Q: The target is a Streptomyces gas vesicle protein of the GvpL/GvpF family: MTEVITYAYAVARDTDGVLEAELSGLPGVADAPVHLVHTRHCDDEVAAASPVPAQDFQEAALRTHLEDLDWLESVARAHHRVIEALAARTTVLPLRLATVVAA

The starting binder is a nanobody: QVQLVESGGGLVQAGGSLRLSCTASGRTRGISEVAWFRQAPGKERDRVSAIAIYGDYTWYHDSVKGRFTISRDNAKNTVYLQMNSLKPEDTAVYYCAAEAVPPWDGGNDYDYWGQGTQVTVSS

Structure prediction before any mutation:
Amino acid sequence: MTEVITYAYAVARDTDGVLEAELSGLPGVADAPVHLVHTRHCDDEVAAASPVPAQDFQEAALRTHLEDLDWLESVARAHHRVIEALAARTTVLPLRLATVVAA
Amino acid sequence: QVQLVESGGGLVQAGGSLRLSCTASGRTRGISEVAWFRQAPGKERDRVSAIAIYGDYTWYHDSVKGRFTISRDNAKNTVYLQMNSLKPEDTAVYYCAAEAVPPWDGGNDYDYWGQGTQVTVSS
């Protein structure tokens, strides 16, 4: 059984509703798909996020992974790939590496 | 416990170059990003450039693109800012700041700051 939690990349504006299609096929952290979730802050504000395995991304696992440079490199490259894809299209507030959100 | 020390500031004529260094010491494992900020008298502190410690990501403010280059040497725990074609409006105190990977507090602010190095560009 693999429980997932949410890995958050950035908050962005999606005023014309096309961001999800623009992210189609873009691999996120852990090769997870990237989705948009509307925030409760305002109508056009979205968070870009991926479902990731809790066993690898919850706080205790992240503390252990800080010693694994290959893992850090792969997560950072995927994290920034998503941010750069969003920033090419809209105003983006990037989140720090390894920001996860409980359900 | 991370300490950041900037060096390389000074007085230079317009059109000149300087290279700033930001060296980290202490528990530097977990630093994921280093950024340069600058603050001129009477103005707010602005982010100038940033570099990821892992991966290839760099960022530049539009006012410095093409003139400034950020780079890193992870073996020396040092980030550099090469500043070319300097203008009087680049005059400021330059600070380096470091962001660490959670789980210390979960905020989106930079966790560690240097004391700054003065850059003065004369016309």
């Amino acid at each position: 059984m693999t429980e997932v939690i949410t890995y958050a990349y950035a908050v962005a504006r999606d005023t014309d509703g096309v961001l999800e299609a623009e992210l189609s096929g873009l691999p996120g952290v852990a090769d997870a798909p990237v989705h948009l979730v509307h925030t409760r802050h305002c109508d056009d504000e979205v968070a870009a996020a991926s479902p990731v395995p809790a066993q690898d991304f919850q706080e205790a696992a992240l503390r252990t992974h800080l010693e694994d440079l290959d893992w850090l490199e792969s997560v950072a490259r995927a994290h920034h790939r998503v941010i750069e894809a969003l920033a090419a299209r809209t105003t983006v507030l990037p989140l720090r590496l390894a920001t996860v959100v409980a359900a | 416990q991370v300490q950041l020390v900037e060096s390389g500031g000074g007085l230079v004529q317009a059109g000149g170059s300087l290279r700033l260094s930001c060296t980290a010491s202490g528990r530097t494992r977990g630093i994921s990003e280093v950024a340069w900020f600058r603050q001129a008298p009477g103005k707010e502190r602005d982010r100038v450039s940033a570099i990821a410690i892992y991966g290839d990501y760099t960022w530049y403010h539009d006012s410095v693109k093409g003139r400034f280059t950020i780079s890193r040497d992870n073996a020396k725990n040092t980030v550099y800012l090469q500043m070319n074609s300097l203008k009087p409006e680049d005059t400021a105190v330059y600070y380096c700041a470091a962001e660490a990977v959670p789980p210390w507090d979960g905020g989106n602010d930079y966790d560690y700051w240097g004391q700054g190095t003065q850059v003065t560009v004369s016309s």

How does it sit?

A: All structures and binding effects here are computed, with none tested experimentally. Numbering runs sequentially along each chain. CDR1 and CDR2 meet the target's helices, while CDR3 gathers around the target's loop residue Arg96 with backbone hydrogen bonds and salt bridges.

Q: Ala52 in CDR2 grazes target His80. What does A52H do to engagement?

A: Probably much weaker engagement. The mutant has no reliable modeled pose, perhaps because histidine needs more room than this spot offers.

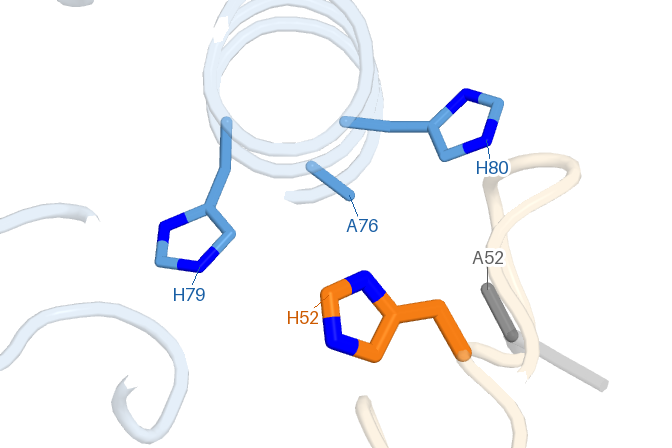
A52H beside target Ala76, His79 and His80, with the old side chain gray, the new orange and target residues blue. Dashes in these pictures mark polar contacts in a single prediction; the text follows the consensus of the predictions, so the two can differ.

Q: Asp56 in CDR2 forms a salt bridge with target Arg77. In CDR3, Gly107's backbone and Asp111's charge hold target Arg96. Which way, if any, would D56E, G107H and D111E move binding?

A: Sharply downward, in the prediction, with no dependable pose. Longer acids may misplace the bridges, or histidine may crowd the loop.

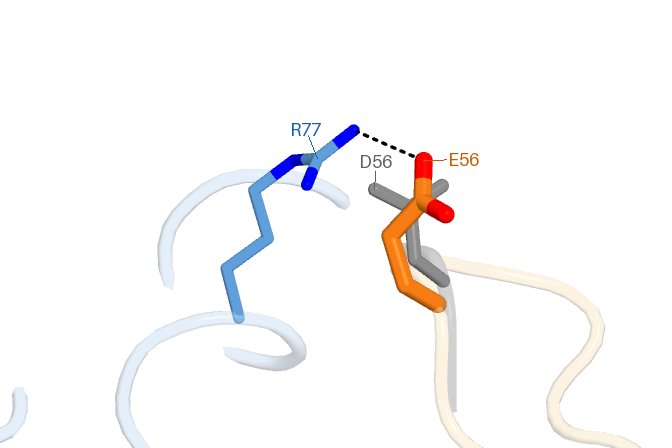
D56E beside target Arg77.

Q: In CDR3, Trp104 lacks a steady contact, Asp105 brushes target Arg96, and Gly107 hydrogen-bonds to it. After W104R, D105G and G107P, does binding go down?

A: No, predicted binding rises, and this mutant becomes the parent, the base for further mutations. Pro107 rests on target Leu95, while Arg104 and Gly105 only skim target Arg96. Proline may stiffen the loop against a hydrophobic patch, though its contribution isn't isolated.

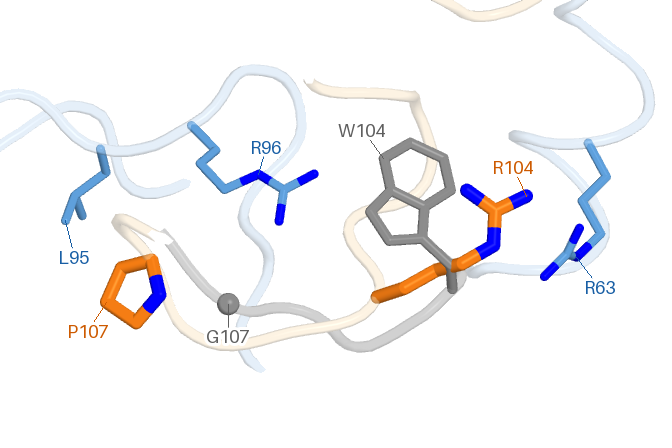
W104R and G107P with target Arg63, Leu95 and Arg96.

Q: CDR3's Pro102 lies against target Glu59 and Arg63, and Asn108 now hardly reaches target Leu93 and Pro94. Predict the consequence of P102L with N108F.

A: Probably stronger engagement, so both are kept. Leu102 meets target Leu62 and Arg63, and Phe108 covers target Leu93, Pro94 and Leu95. The binder's Gly106 and Pro107 gain backbone hydrogen bonds to target Arg96. Burying more hydrophobic surface plausibly helps.

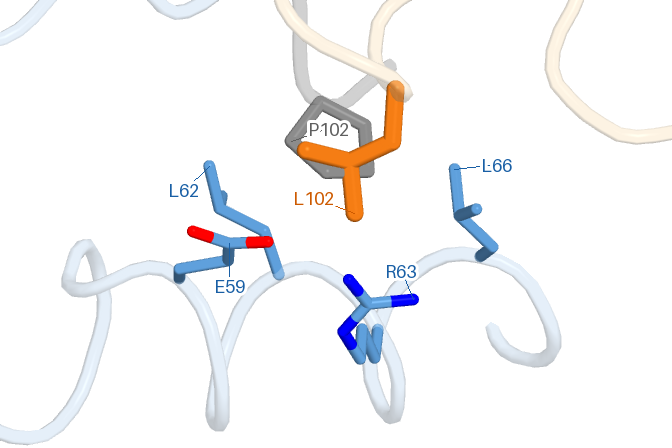
P102L among target Glu59, Leu62, Arg63 and Leu66.

Q: Tyr54 in CDR2 touches target Leu72. Glu99 and Pro107 in CDR3 hydrogen-bond to the backbone of target Arg96. Where would Y54F, E99R and P107I move binding?

A: Downward, as modeled. All three keep their packing, but those hydrogen bonds disappear. Placing arginine beside the target's positive Arg96 may also cost something.

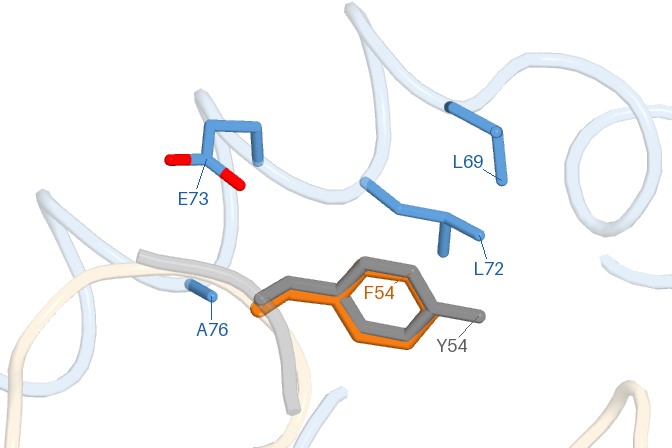
Y54F with target Leu69, Leu72, Glu73 and Ala76.

Q: Tyr57 in CDR2 leans on target His80 and Glu84, while CDR3's Pro107, Phe108 and Asp109 line the target from Leu93 to Arg96. Does binding fall after Y57Q, P107E, F108V and D109K?

A: Yes, it is predicted to fall steeply, and no convincing pose emerges. Removing rings while changing charges probably disrupts both patches.

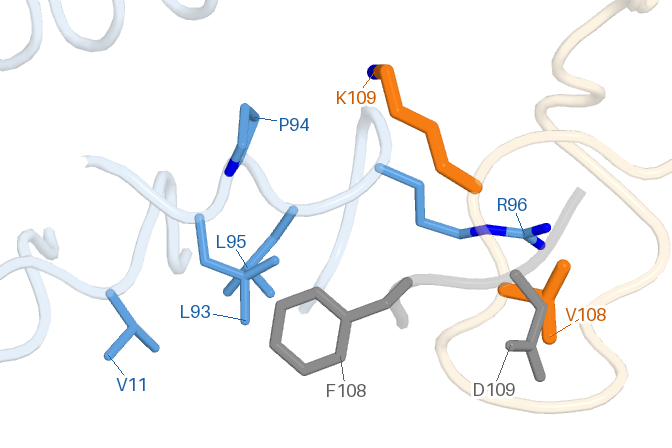
F108V and D109K with target Val11 and Leu93 through Arg96.

Q: Arg29 in CDR1 touches target Leu66, Tyr57 covers target His80 and Glu84, and Gly105 grazes target Arg96. What should R29K, Y57E and G105R do?

A: Probably weaken engagement greatly. Lys29 forms a salt bridge with target Glu67 and Arg105 stays marginal, but Glu57 lands near target Glu84. Repulsion between those acids is a likely contributor.

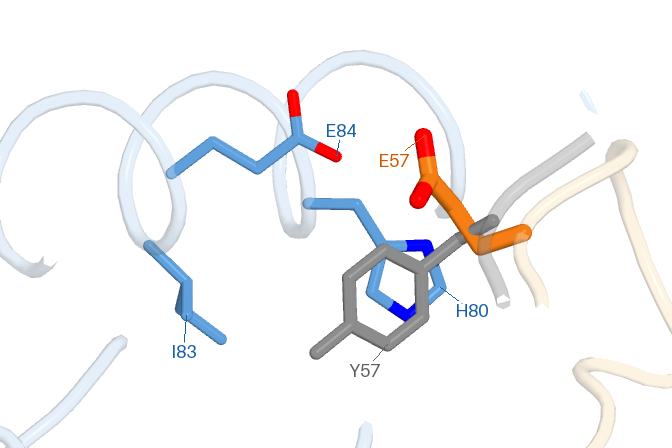
Y57E beside target His80, Ile83 and Glu84.

Q: Val34 in CDR1 has no stable contact, and CDR3's Asp109 makes a backbone hydrogen bond to target Arg96. In what direction would V34I and D109E move binding?

A: Neither; predicted binding stays about level, and the parent stands. Ile34 still lacks a steady contact and Glu109 keeps the bond, which presumably tolerates a longer acid.

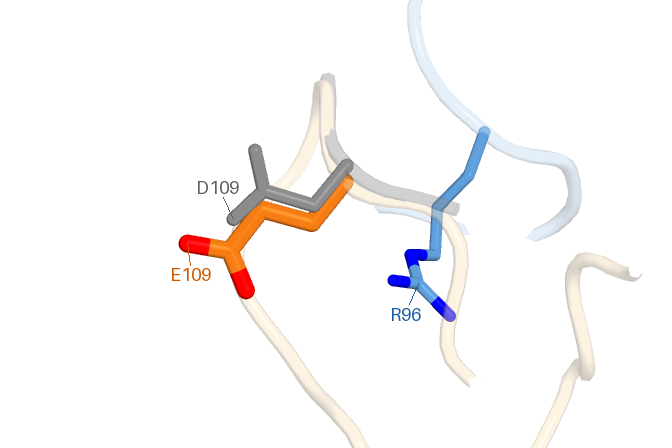
D109E beside target Arg96.

Q: Gly106 in CDR3 also bonds to target Arg96 through its backbone. Does G106V lower binding?

A: No, it is expected to stay roughly level, and the mutation isn't kept. Val106 preserves the bond, which apparently doesn't require glycine.

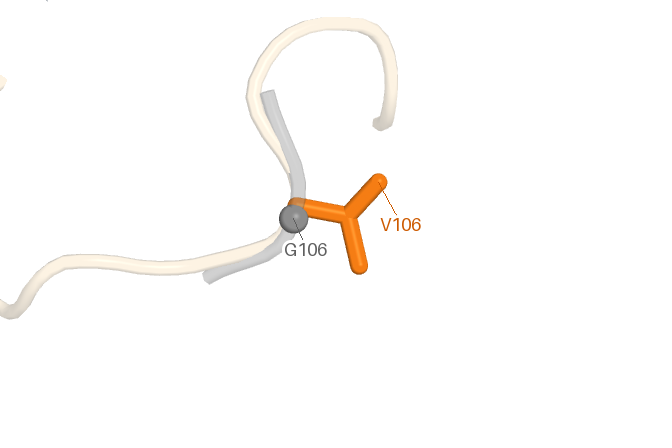
G106V, with no target residue near enough to draw.

Q: The binder's Arg29 and CDR3 residue Val101 both touch target Leu66, and Asp111 pairs with target Arg96. Predict the effect of R29Y, V101N and D111N.

A: Probably far weaker engagement, without a trustworthy pose. Making a hydrophobic contact polar and neutralizing a bridging acid could each hurt.

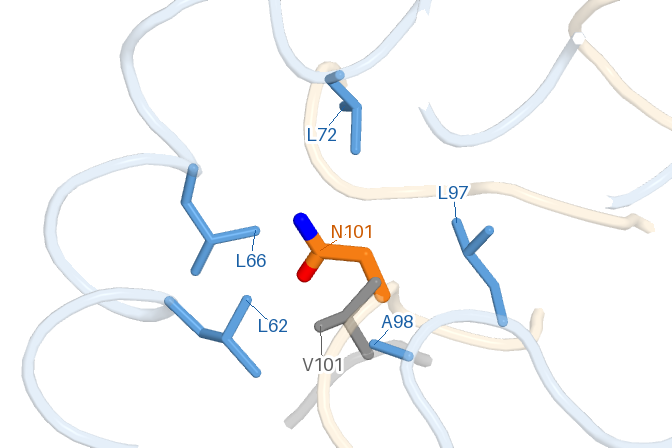
V101N among target Leu62, Leu66, Leu72, Leu97 and Ala98.

Q: Glu33 in CDR1 skims target His80. In CDR3, Pro103 and Arg104 brush target Arg96, and Gly106 bonds to it. Which way would E33D, P103A, R104K and G106V take binding?

A: Upward, by prediction, making this the parent. Asp33 hydrogen-bonds to target His80, perhaps because the shorter acid fits better. Ala103 stays peripheral, Lys104 has no steady partner, and Val106 keeps its bond. Val101 gains packing against target Leu97 and Ala98, though some contacts elsewhere lapse. No single mutation can take the credit.

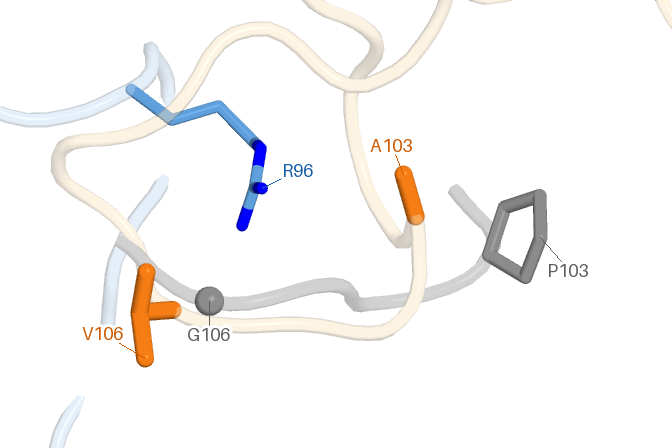
G106V and P103A around target Arg96.

Q: Phe108 now nestles against target Val11, Leu93 and Leu95, and Asp111 still bridges to target Arg96. After F108M and D111Y, does binding drop?

A: Yes, modeled binding drops. Met108 keeps the leucines but misses target Val11, and Tyr111 finds no lasting contact. Either thinner packing or the missing salt bridge could explain it.

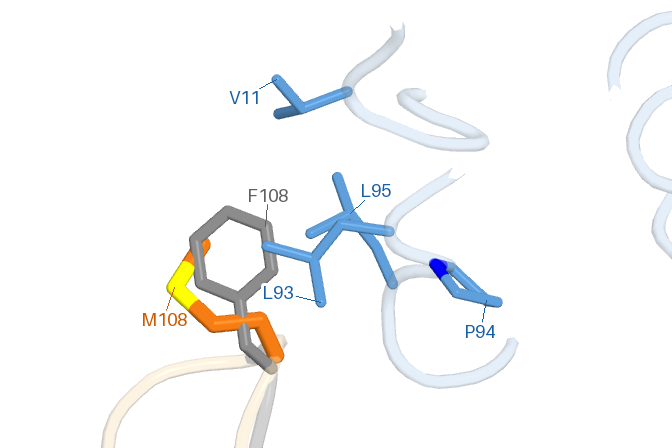
F108M with target Val11, Leu93, Pro94 and Leu95.

Q: CDR3's Glu99 rests against target Arg96. What is the consequence of E99Q?

A: Probably stronger engagement, and it joins the parent. Gln99 keeps that packing, while Lys104 gains a salt bridge with target Glu59. The glutamate no longer forms a salt bridge in the preceding parent, so a neutral amide may be cheaper to bury.

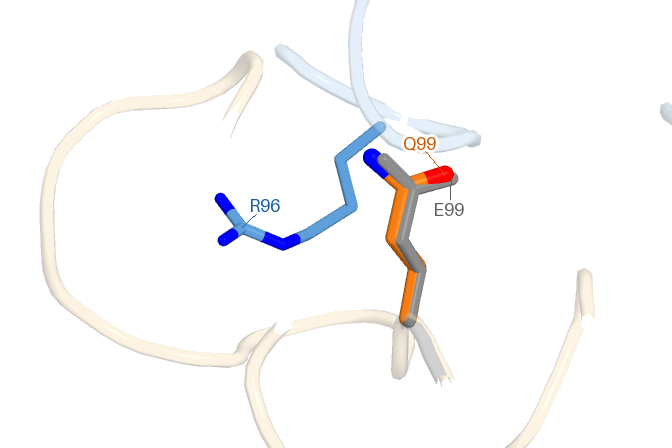
E99Q beside target Arg96.

Q: Leu102 in CDR3 fits against target Glu59, Leu62 and Arg63. Where would L102Y send binding?

A: Far downward, as computed. Tyr102 leaves that helix for target Leu97 and Ala98, and Tyr54 loses target Leu69 and Glu73. The ring seems too bulky for leucine's place.

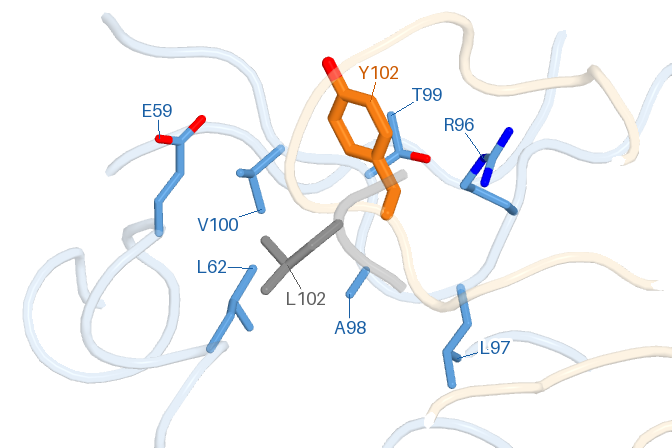
L102Y with target Glu59, Leu62 and Arg96 through Val100.

Q: In CDR2, Tyr54 spans target Leu69, Leu72 and Glu73, and Tyr57 covers target His80 and Glu84. Does binding decline with Y54L and Y57V?

A: Yes, a large decline is predicted. Val57 keeps its partners, but Leu54 misses target Leu69, and Asp56 loses its bridge to target Arg77. The broad rings may help seat the whole loop.

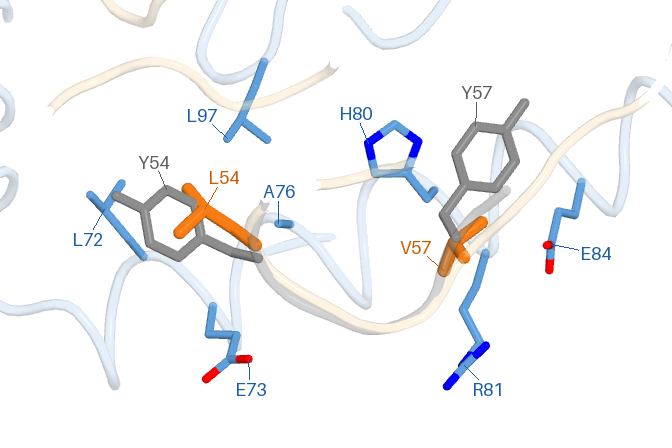
Y54L and Y57V with target residues including Leu72, Glu73, His80 and Glu84.

Q: CDR3's Pro107 touches target Leu95 and Thr99 and bonds backbone to backbone with target Arg96. Predict engagement after P107F.

A: Probably much weaker. Phe107 only grazes target Leu95 and Arg96, and the binder's Ala100 loses its hydrogen bond to that arginine. Compact, rigid proline likely holds the loop in register.

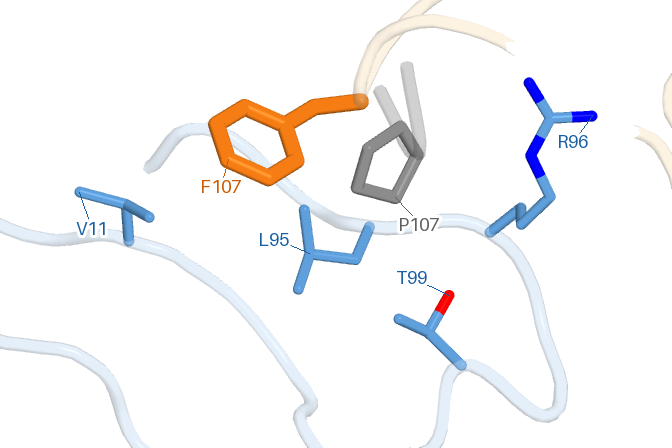
P107F with target Val11, Leu95, Arg96 and Thr99.

Q: Asp56 pairs with target Arg77. In CDR3, Ala100 hydrogen-bonds to target Arg96 and Ala103 lies against it. How would D56Q, A100D and A103Y shift binding?

A: Downward, the prediction says. Tyr103 adds a backbone hydrogen bond to target Arg96, but Gln56 and Asp100 scarcely reach their partners. Those losses probably outweigh the gain.

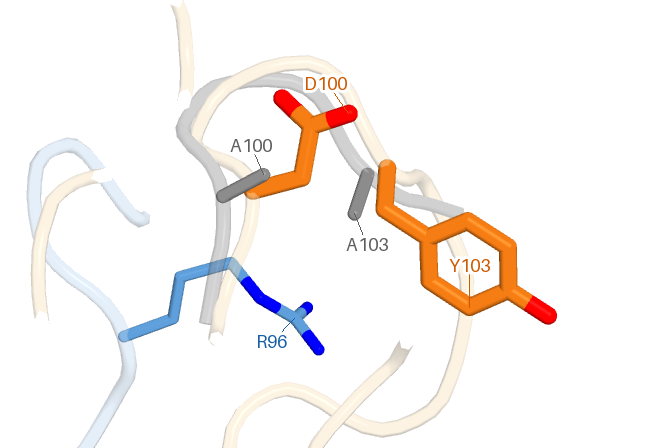
A103Y and A100D around target Arg96.

Q: Which design comes out best overall?

A: The parent carrying E33D, E99Q, P102L, P103A, W104K, D105G, G106V, G107P and N108F. Its modeled interface is confident, and it is predicted to bind far better than the start: QVQLVESGGGLVQAGGSLRLSCTASGRTRGISDVAWFRQAPGKERDRVSAIAIYGDYTWYHDSVKGRFTISRDNAKNTVYLQMNSLKPEDTAVYYCAAQAVLAKGVPFDYDYWGQGTQVTVSS

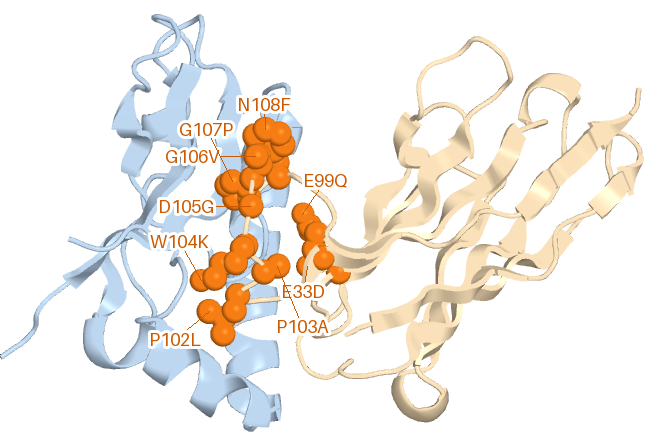
The final complex, with the target pale blue, the binder pale orange and side chains changed from the start as orange spheres.

Q: What does this target want from a binder?

A: The predictions favor a CDR3 that surrounds target Arg96 with backbone hydrogen bonds from binder positions 100, 106, 107 and 109, an aspartate at 111 and a neutral glutamine at 99. They also favor well-fitted hydrophobic side chains: leucine at 102 against target Leu62, valine at 101 against target Leu66 and Leu97, and proline at 107 with phenylalanine at 108 over target Leu95. Along the helices, they prefer binder tyrosines at 54 and 57, with aspartates at 33 and 56 facing target His80 and Arg77, respectively.

They argue against bulky rings at binder positions 52, 102 and 107. Less certainly, since these mutations come in groups, they disfavor shrinking the tyrosines, removing the bridging aspartates or placing an acid beside target Glu84.